Mutations in a nanobody modeled against an archaeal DUF4258 protein

A strand tyrosine, offering both an aromatic face and a hydroxyl group, marks the surface considered here on the DUF4258 domain-containing protein from a Candidatus Pacearchaeota archaeon. The binder was a 126-residue nanobody. All structures were modeled, and the effects on binding were estimated from them without any experimental test.

Target sequence: MKIILTQHVKEQMEERGISEDEIINTIKYPENTRKIDELYYAQKKTAQGTIEVVYEKQSYIKVITVYPL

Starting nanobody: QVQLQESGGGLVMTGGSLRLSCAVSGRTSRLIAIAWFRQAPGKEREFVSGMLWALGRTYSADSVKDRFTISRDKTKNTVYLQMNSLKPEDTAVYYCAASGYGGGPDDFTPDGDWYWGQGTQVTVSS

The predicted pose of the binder on its target:
């Protein structure tokens, strides 16, 4: 399944020290996932702490935002 | 498209309390964050308190964190700002704002991509 990272998300990743692999792993192998309205909220513990990835899912996955917890 | 309508502003004495309401209508299914900002005369708009729309996690500016509480009534799509122990420096126009982007603590800034309400005046007299 195709995962899209916008320029905004790439800037958030750089500012917050979150790698593309961490985002992909959080979407594919989350420790916690919730769907609320049209959005998915996935959480996974990384070496730097727990992150949350917010994404929408259609024929592809579009990452909306990512932040540390 | 989201529409926001604030209410509950007014004149209150120092030490008093006031509760602001923000009615949220339109397409809320993609909202990430909602927040209160304020702007005093001659000053820039500043963050007061914010909330993740779906998850309910809250953030507040240090200057208000012990006195103001943001909350949401999910059944009415209404967001509240409970303001206690009001001071003259809390005098401002208060704005409700919603966003389909952001969601991290550093994203609660007035230059974000917000849908804005029209504002409600709060005046705290000494």
């Amino acid at each position: 399944m195709k995962i899209i990272l916008t320029q905004h998300v790439k800037e958030q990743m750089e500012e917050r020290g979150i790698s593309e692999d961490e985002i992909i792993n959080t979407i594919k192998y989350p420790e916690n996932t919730r769907k609320i309205d049209e959005l998915y909220y996935a959480q996974k513990k990384t070496a730097q702490g727990t992150i949350e990835v917010v994404y929408e899912k259609q024929s592809y996955i579009k990452v909306i935002t990512v932040y540390p917890l | 498209q989201v529409q926001l309508q604030e209410s509950g502003g007014g004149l209150v004495m120092t030490g008093g309390s006031l509760r602001l309401s923000c009615a949220v209508s339109g397409r809320t299914s993609r909202l990430i964050a909602i927040a209160w900002f304020r702007q005093a005369p001659g000053k820039e708009r500043e963050f007061v308190s914010g909330m993740l729309w779906a998850l309910g996690r809250t953030y507040s500016a240090d200057s208000v964190k012990d006195r103001f509480t943001i909350s949401r009534d999910k059944t009415k799509n209404t967001v509240y700002l409970q303001m206690n122990s009001l001071k003259p420096e809390d005098t401002a126009v208060y704005y409700c704002a919603a966003s389909g982007y952001g969601g991290g603590p550093d994203d609660f800034t007035p230059d974000g991509d917000w849908y804005w309400g029209q504002g409600t005046q709060v005046t705290v007299s000494s």

Residues are numbered sequentially along each chain, not by an antibody scheme. Every mutation was made in the nanobody, and each round was compared with the parent sequence, the best design up to that point.

Round 1 introduced R30D + G104S, in CDR1 and CDR3. The starting nanobody had no reliable placement on the target, so its residues had no assignable contacts. Predicted binding was reduced. The variant could not be placed either, leaving the effects of the charge reversal and the lost glycine unexplained.

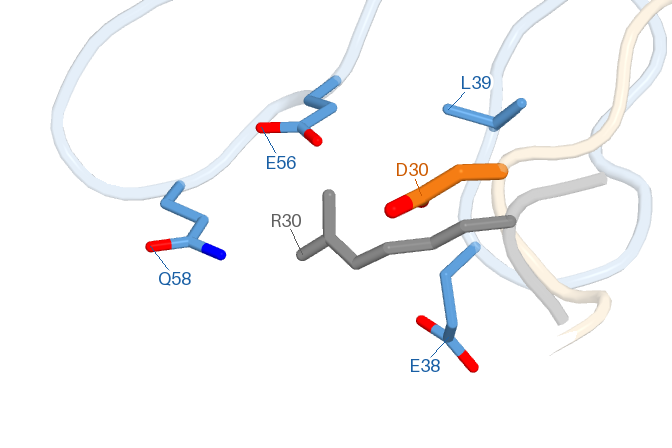
R30D is shown with the old side chain in gray, the new one in orange, and target E38, L39, E56 and Q58 in blue. Here and below, any dashes link polar atoms that lie close in one sampled model; only those that persist from model to model count as bonds in the text.

Round 2 enlarged two CDR3 residues of the starting sequence with G104L + D106E. Predicted affinity decreased, and no dependable binding mode emerged to suggest why.

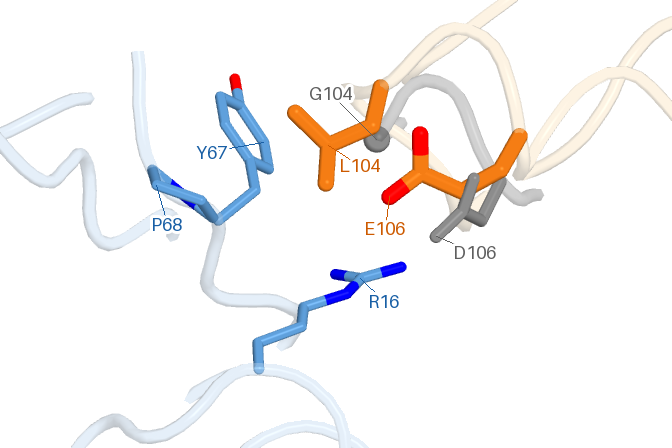
G104L + D106E is shown with target R16, Y67 and P68.

In round 3, S29K + L55N added a positive charge to CDR1 and exchanged a CDR2 leucine for a polar amide. Predicted binding was essentially unchanged. The orientation remained uncertain, and neither mutation was kept.

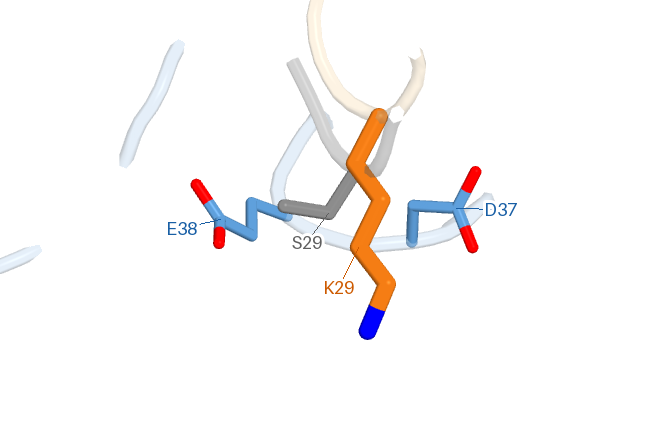
S29K is shown with target D37 and E38.

Round 4 replaced an acidic CDR3 residue with a branched hydrophobic one, D107V. Predicted affinity stayed about level, again without a trustworthy complex, and the parent sequence was retained.

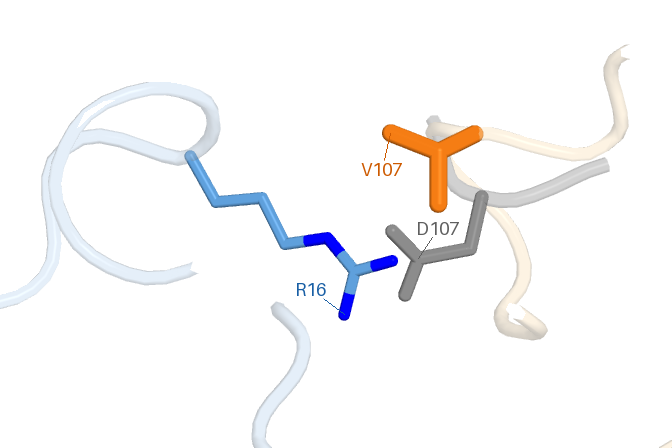
D107V is shown with target R16, the old binder superimposed on the new pose.

Round 5 added bulk to CDR2 and CDR3 through A54I + G102Y. The variant was a poorer predicted binder, with a placement too uncertain to interpret.

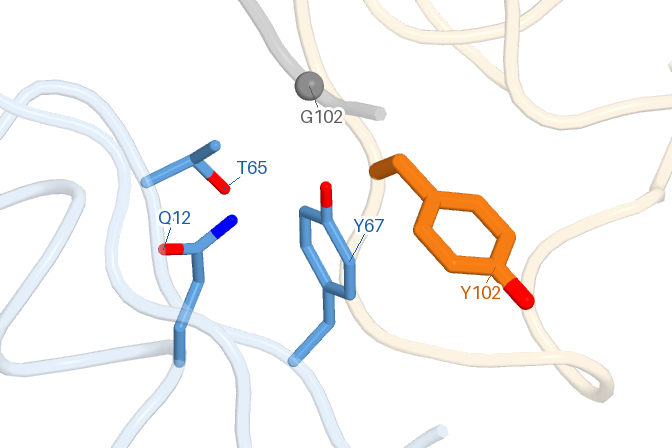
G102Y is shown with target Q12, T65 and Y67.

Round 6 put large hydrophobic side chains into CDR1 and CDR3 with R30W + G104L. The pair was predicted to diminish binding. No reliable contacts accounted for this, and the starting nanobody remained the parent sequence.

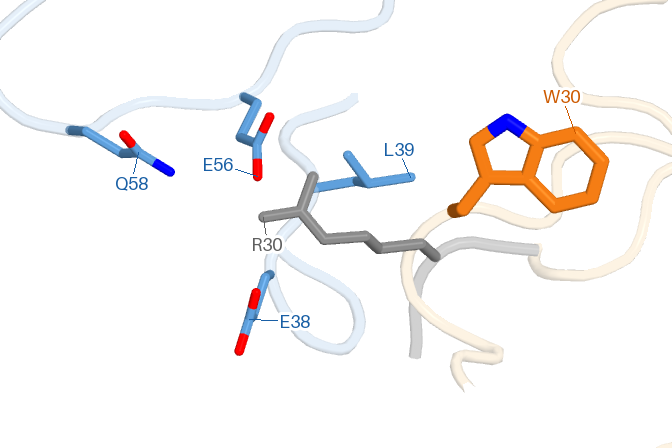
R30W is shown with target E38, L39, E56 and Q58.

Round 7 tested L52H, at a CDR2 leucine that likewise had no assignable partner. Predicted binding was greatly improved, and the nanobody now adopted a well-defined pose. Its H52 rested against target Y41 and formed hydrogen bonds with target E52 and Y67. Histidine combines a flat ring with polar nitrogens, which probably suited this aromatic and acidic patch better than a purely nonpolar leucine. L52H was carried forward.

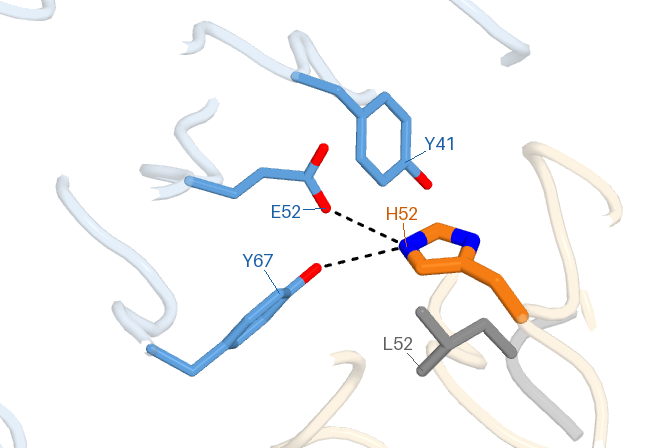
L52H is shown with target Y41, E52 and Y67.

Round 8 introduced R30H + L55H. In the parent sequence, R30 formed salt bridges with target E38 and E56, and L55 lay against target R34 and Y41. Predicted affinity decreased sharply. H30 contacted target L39 and hydrogen-bonded to E56, while H55 only grazed target R34, I36 and E52. A salt bridge between nanobody R57 and target E52 also disappeared. The shorter, mostly neutral histidine apparently replaced neither arginine's charge pairing nor leucine's packing, although the two costs could not be separated.

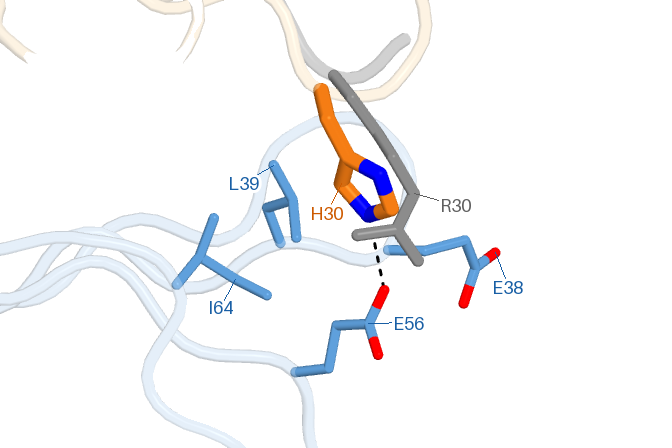
R30H is shown with target E38, L39, E56 and I64.

Round 9 made A54I alone, at a CDR2 alanine whose methyl group sat against target I36 and Y41. The variant was a much poorer predicted binder and no longer had a defined pose. The alanine probably occupied a close-fitting space with little room for a branched side chain.

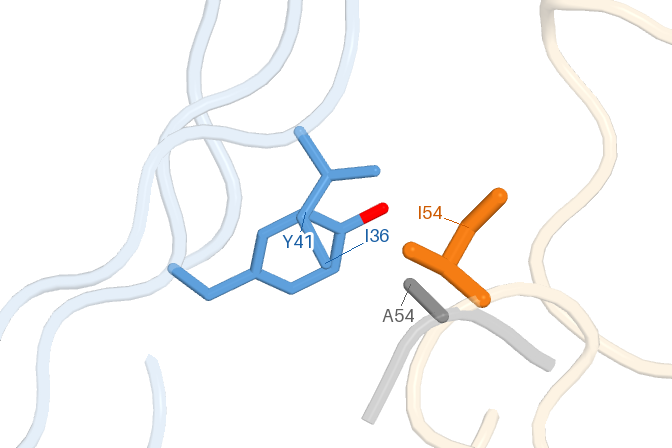
A54I is shown with target I36 and Y41.

In round 10, A54M + L55H altered the neighboring CDR2 residues that together covered target R34, I36 and Y41. Predicted binding was strongly reduced, and the complex could not be modeled with confidence. Crowding at position 54, loss of the leucine's nonpolar surface, or both may have been responsible.

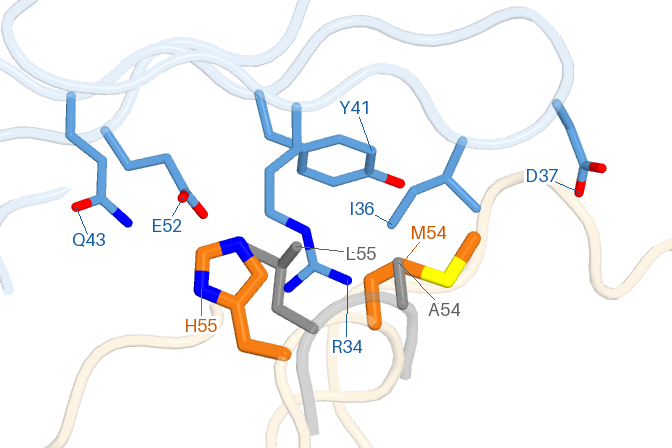
A54M + L55H is shown with target R34, I36, D37, Y41, Q43 and E52.

Round 11 tested G104M, at a CDR3 glycine in light contact with target Y67, P68 and L69. This mutation was predicted to diminish binding greatly, and the placement became unreliable. Glycine permits close approach and backbone angles that other residues disfavor, so it may have mattered despite touching so little.

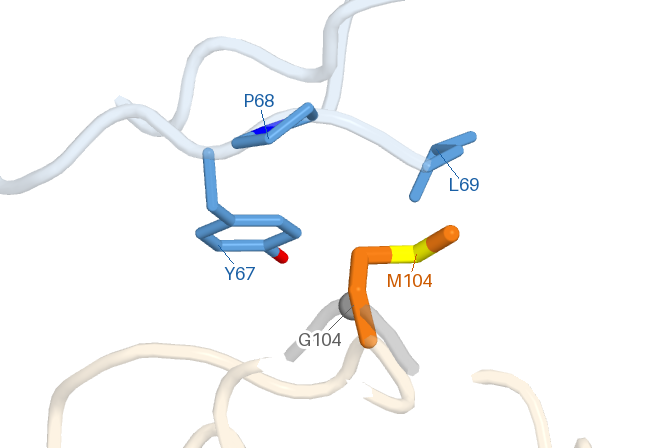
G104M is shown with target Y67, P68 and L69, the variant superimposed on the earlier design's pose.

Round 12 combined I32S + A54L. The CDR1 isoleucine leaned on target V54 and Y67, and the alanine on target I36 and Y41. Predicted affinity decreased steeply, with no dependable pose remaining. Enlarging the alanine could have been sufficient, as in round 9, so the result said little about serine at position 32.

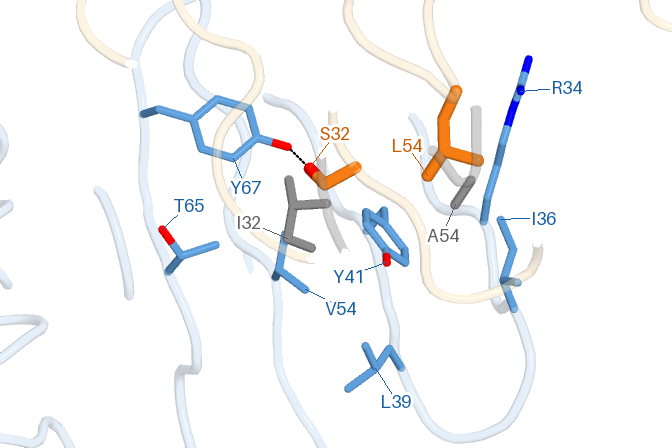
I32S + A54L is shown with target residues including I36, Y41, V54 and Y67.

Round 13 changed CDR1 with S29K + A33I. S29 contacted target D37, whereas A33 had no consistent partner. Predicted binding was improved. K29 still lay against D37, without a modeled salt bridge, and I33 made no lasting target contact. Meanwhile, nanobody I32 lost its packing against target V54 and Y67, and H52 lost its hydrogen bond to target E52. These contacts did not explain the gain. Lysine may have complemented the acidic target loop, or isoleucine may have adjusted the shape of CDR1. Both mutations entered the parent sequence.

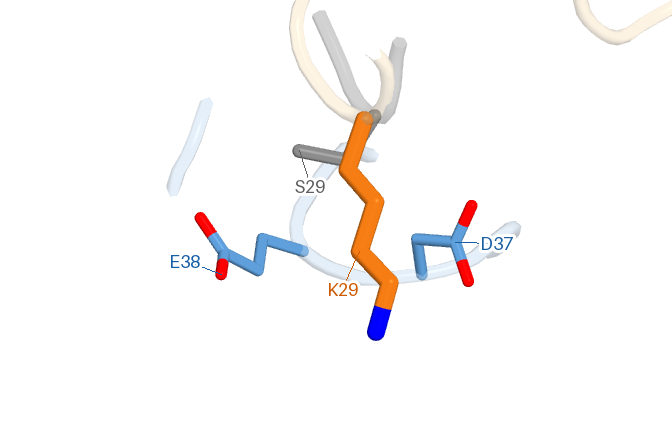
S29K is shown with target D37 and E38.

Round 14 made R57M, at the CDR2 arginine that formed a salt bridge with target E52. Predicted binding was greatly reduced. M57 found no stable partner on the target. Since methionine is also long and flexible, the missing feature was most likely the positively charged end of arginine.

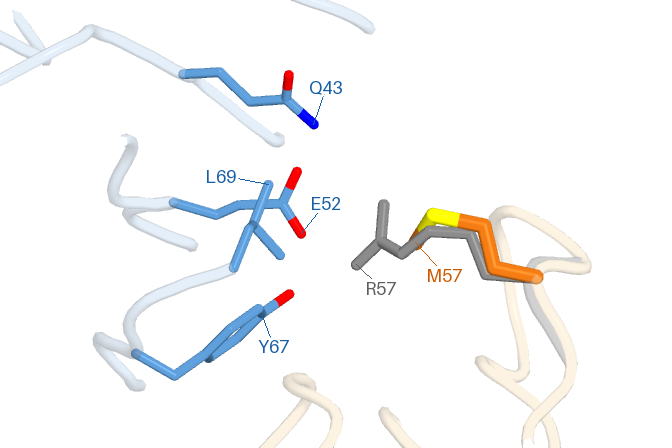
R57M is shown with target Q43, E52, Y67 and L69.

In round 15, G103F + G104L replaced adjacent CDR3 glycines. Both brushed target Y67, and G104 also skimmed P68 and L69. The result was a far poorer predicted binder with no reliable orientation. This agreed with the apparent need for glycine at position 104, but left the separate effect of G103F unknown.

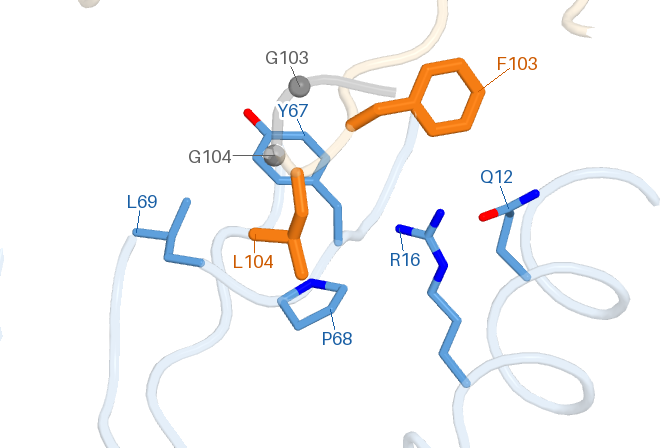
G103F + G104L is shown with target Q12, R16, Y67, P68 and L69, the variant superimposed on the earlier design's pose.

Round 16 introduced H52M + A54I. H52 lay against target Y41 and hydrogen-bonded to Y67, while A54 contacted target I36 and Y41. Predicted affinity decreased greatly. M52 made only glancing contact with target Y41, E52 and Y67, and I54 retained I36 but not Y41. Nanobody K29 also lost its contact with target D37. Loosened packing around Y41 and the missing hydrogen bond were plausible causes, with the share of each mutation unresolved.

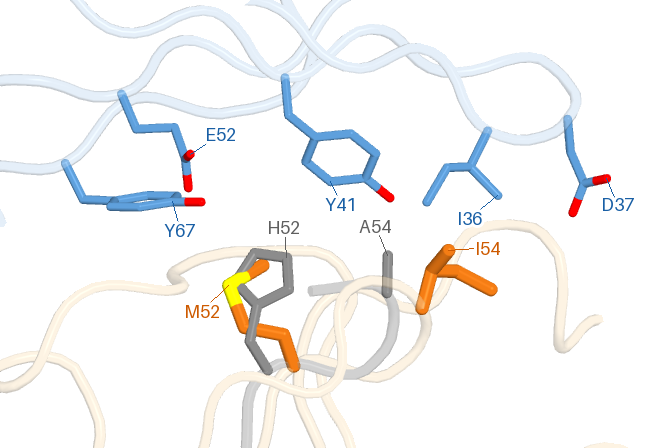
H52M + A54I is shown with target I36, D37, Y41, E52 and Y67.

Round 17 altered CDR3 with G100A + Y101I. G100 lightly touched target I64, and Y101 rested on H8 in a target helix. The pair was predicted to boost binding. A100 and I101 kept the same respective contacts, so no new interaction explained the improvement. Alanine may have stiffened the loop, or the more compact isoleucine may have fitted H8 better. Both were carried forward.

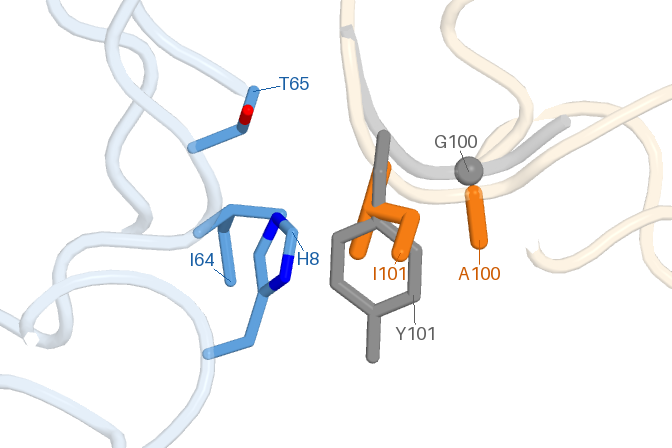
G100A + Y101I is shown with target H8, I64 and T65.

Round 18 tested R30K + A54M, at the arginine that bridged target E38 and E56 and the alanine that met target I36 and Y41. Predicted binding was strongly reduced. K30 kept only the salt bridge to E56, while M54 retained both of the alanine's partners. Lysine's single amino group was probably less able than arginine's broad guanidinium to span the glutamates, although the bulk of methionine may also have contributed.

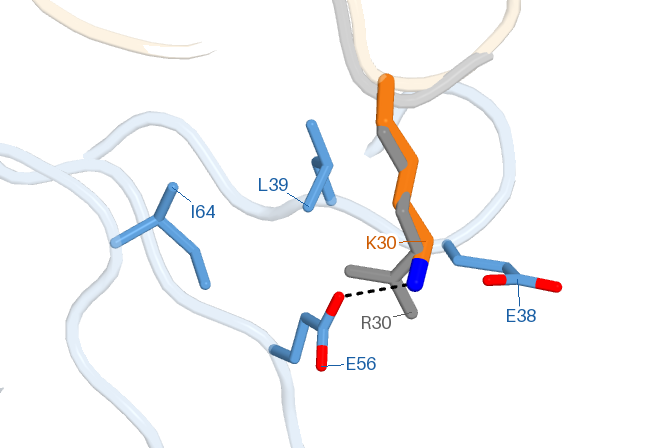
R30K is shown with target E38, L39, E56 and I64.

The best design was the one from round 17, carrying S29K + A33I + L52H + G100A + Y101I. It was a far better predicted binder than the starting nanobody and had a confidently modeled interface.

Final nanobody: QVQLQESGGGLVMTGGSLRLSCAVSGRTKRLIIIAWFRQAPGKEREFVSGMHWALGRTYSADSVKDRFTISRDKTKNTVYLQMNSLKPEDTAVYYCAASAIGGGPDDFTPDGDWYWGQGTQVTVSS

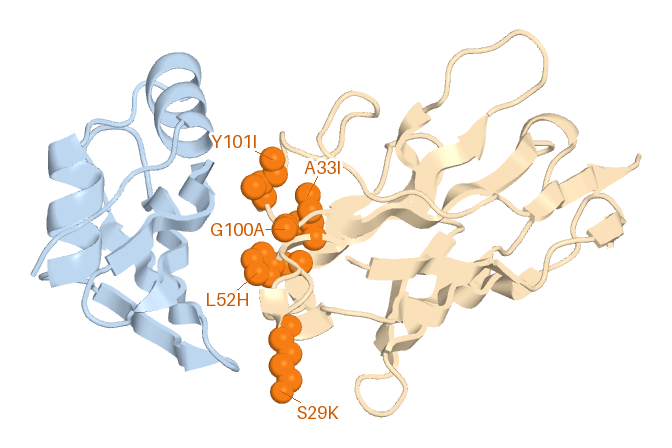
The whole final complex is shown with the target in pale blue, the nanobody in pale orange, and side chains that differ from the start as orange spheres.

Overall, the predictions favored a binder whose CDR2 fitted closely around target Y41. This meant histidine at position 52, packing against that tyrosine and hydrogen-bonding to target Y67, a small alanine at 54 beside target I36, and leucine at 55 against target R34 and Y41. Arginines complemented the acidic residues, with R57 pairing with target E52 and R30 with target E38 and E56. Single mutations supported the preferences at 52, 54 and 57, whereas those at 30 and 55 rested on combined changes.

In CDR3, the favored design placed I101 against target H8, the G102 backbone in a hydrogen bond with target T65, and P105 against target L69. D107 paired with target R16, although it was mutated only before a pose was established. In CDR1, K29 and I32 contacted target D37 and T65, respectively. K29 with I33, and A100 with I101, were favored only as pairs. The predictions argued against enlarging A54, giving G104 a side chain or removing the charge at 57 and, less directly, against replacing R30 even with lysine.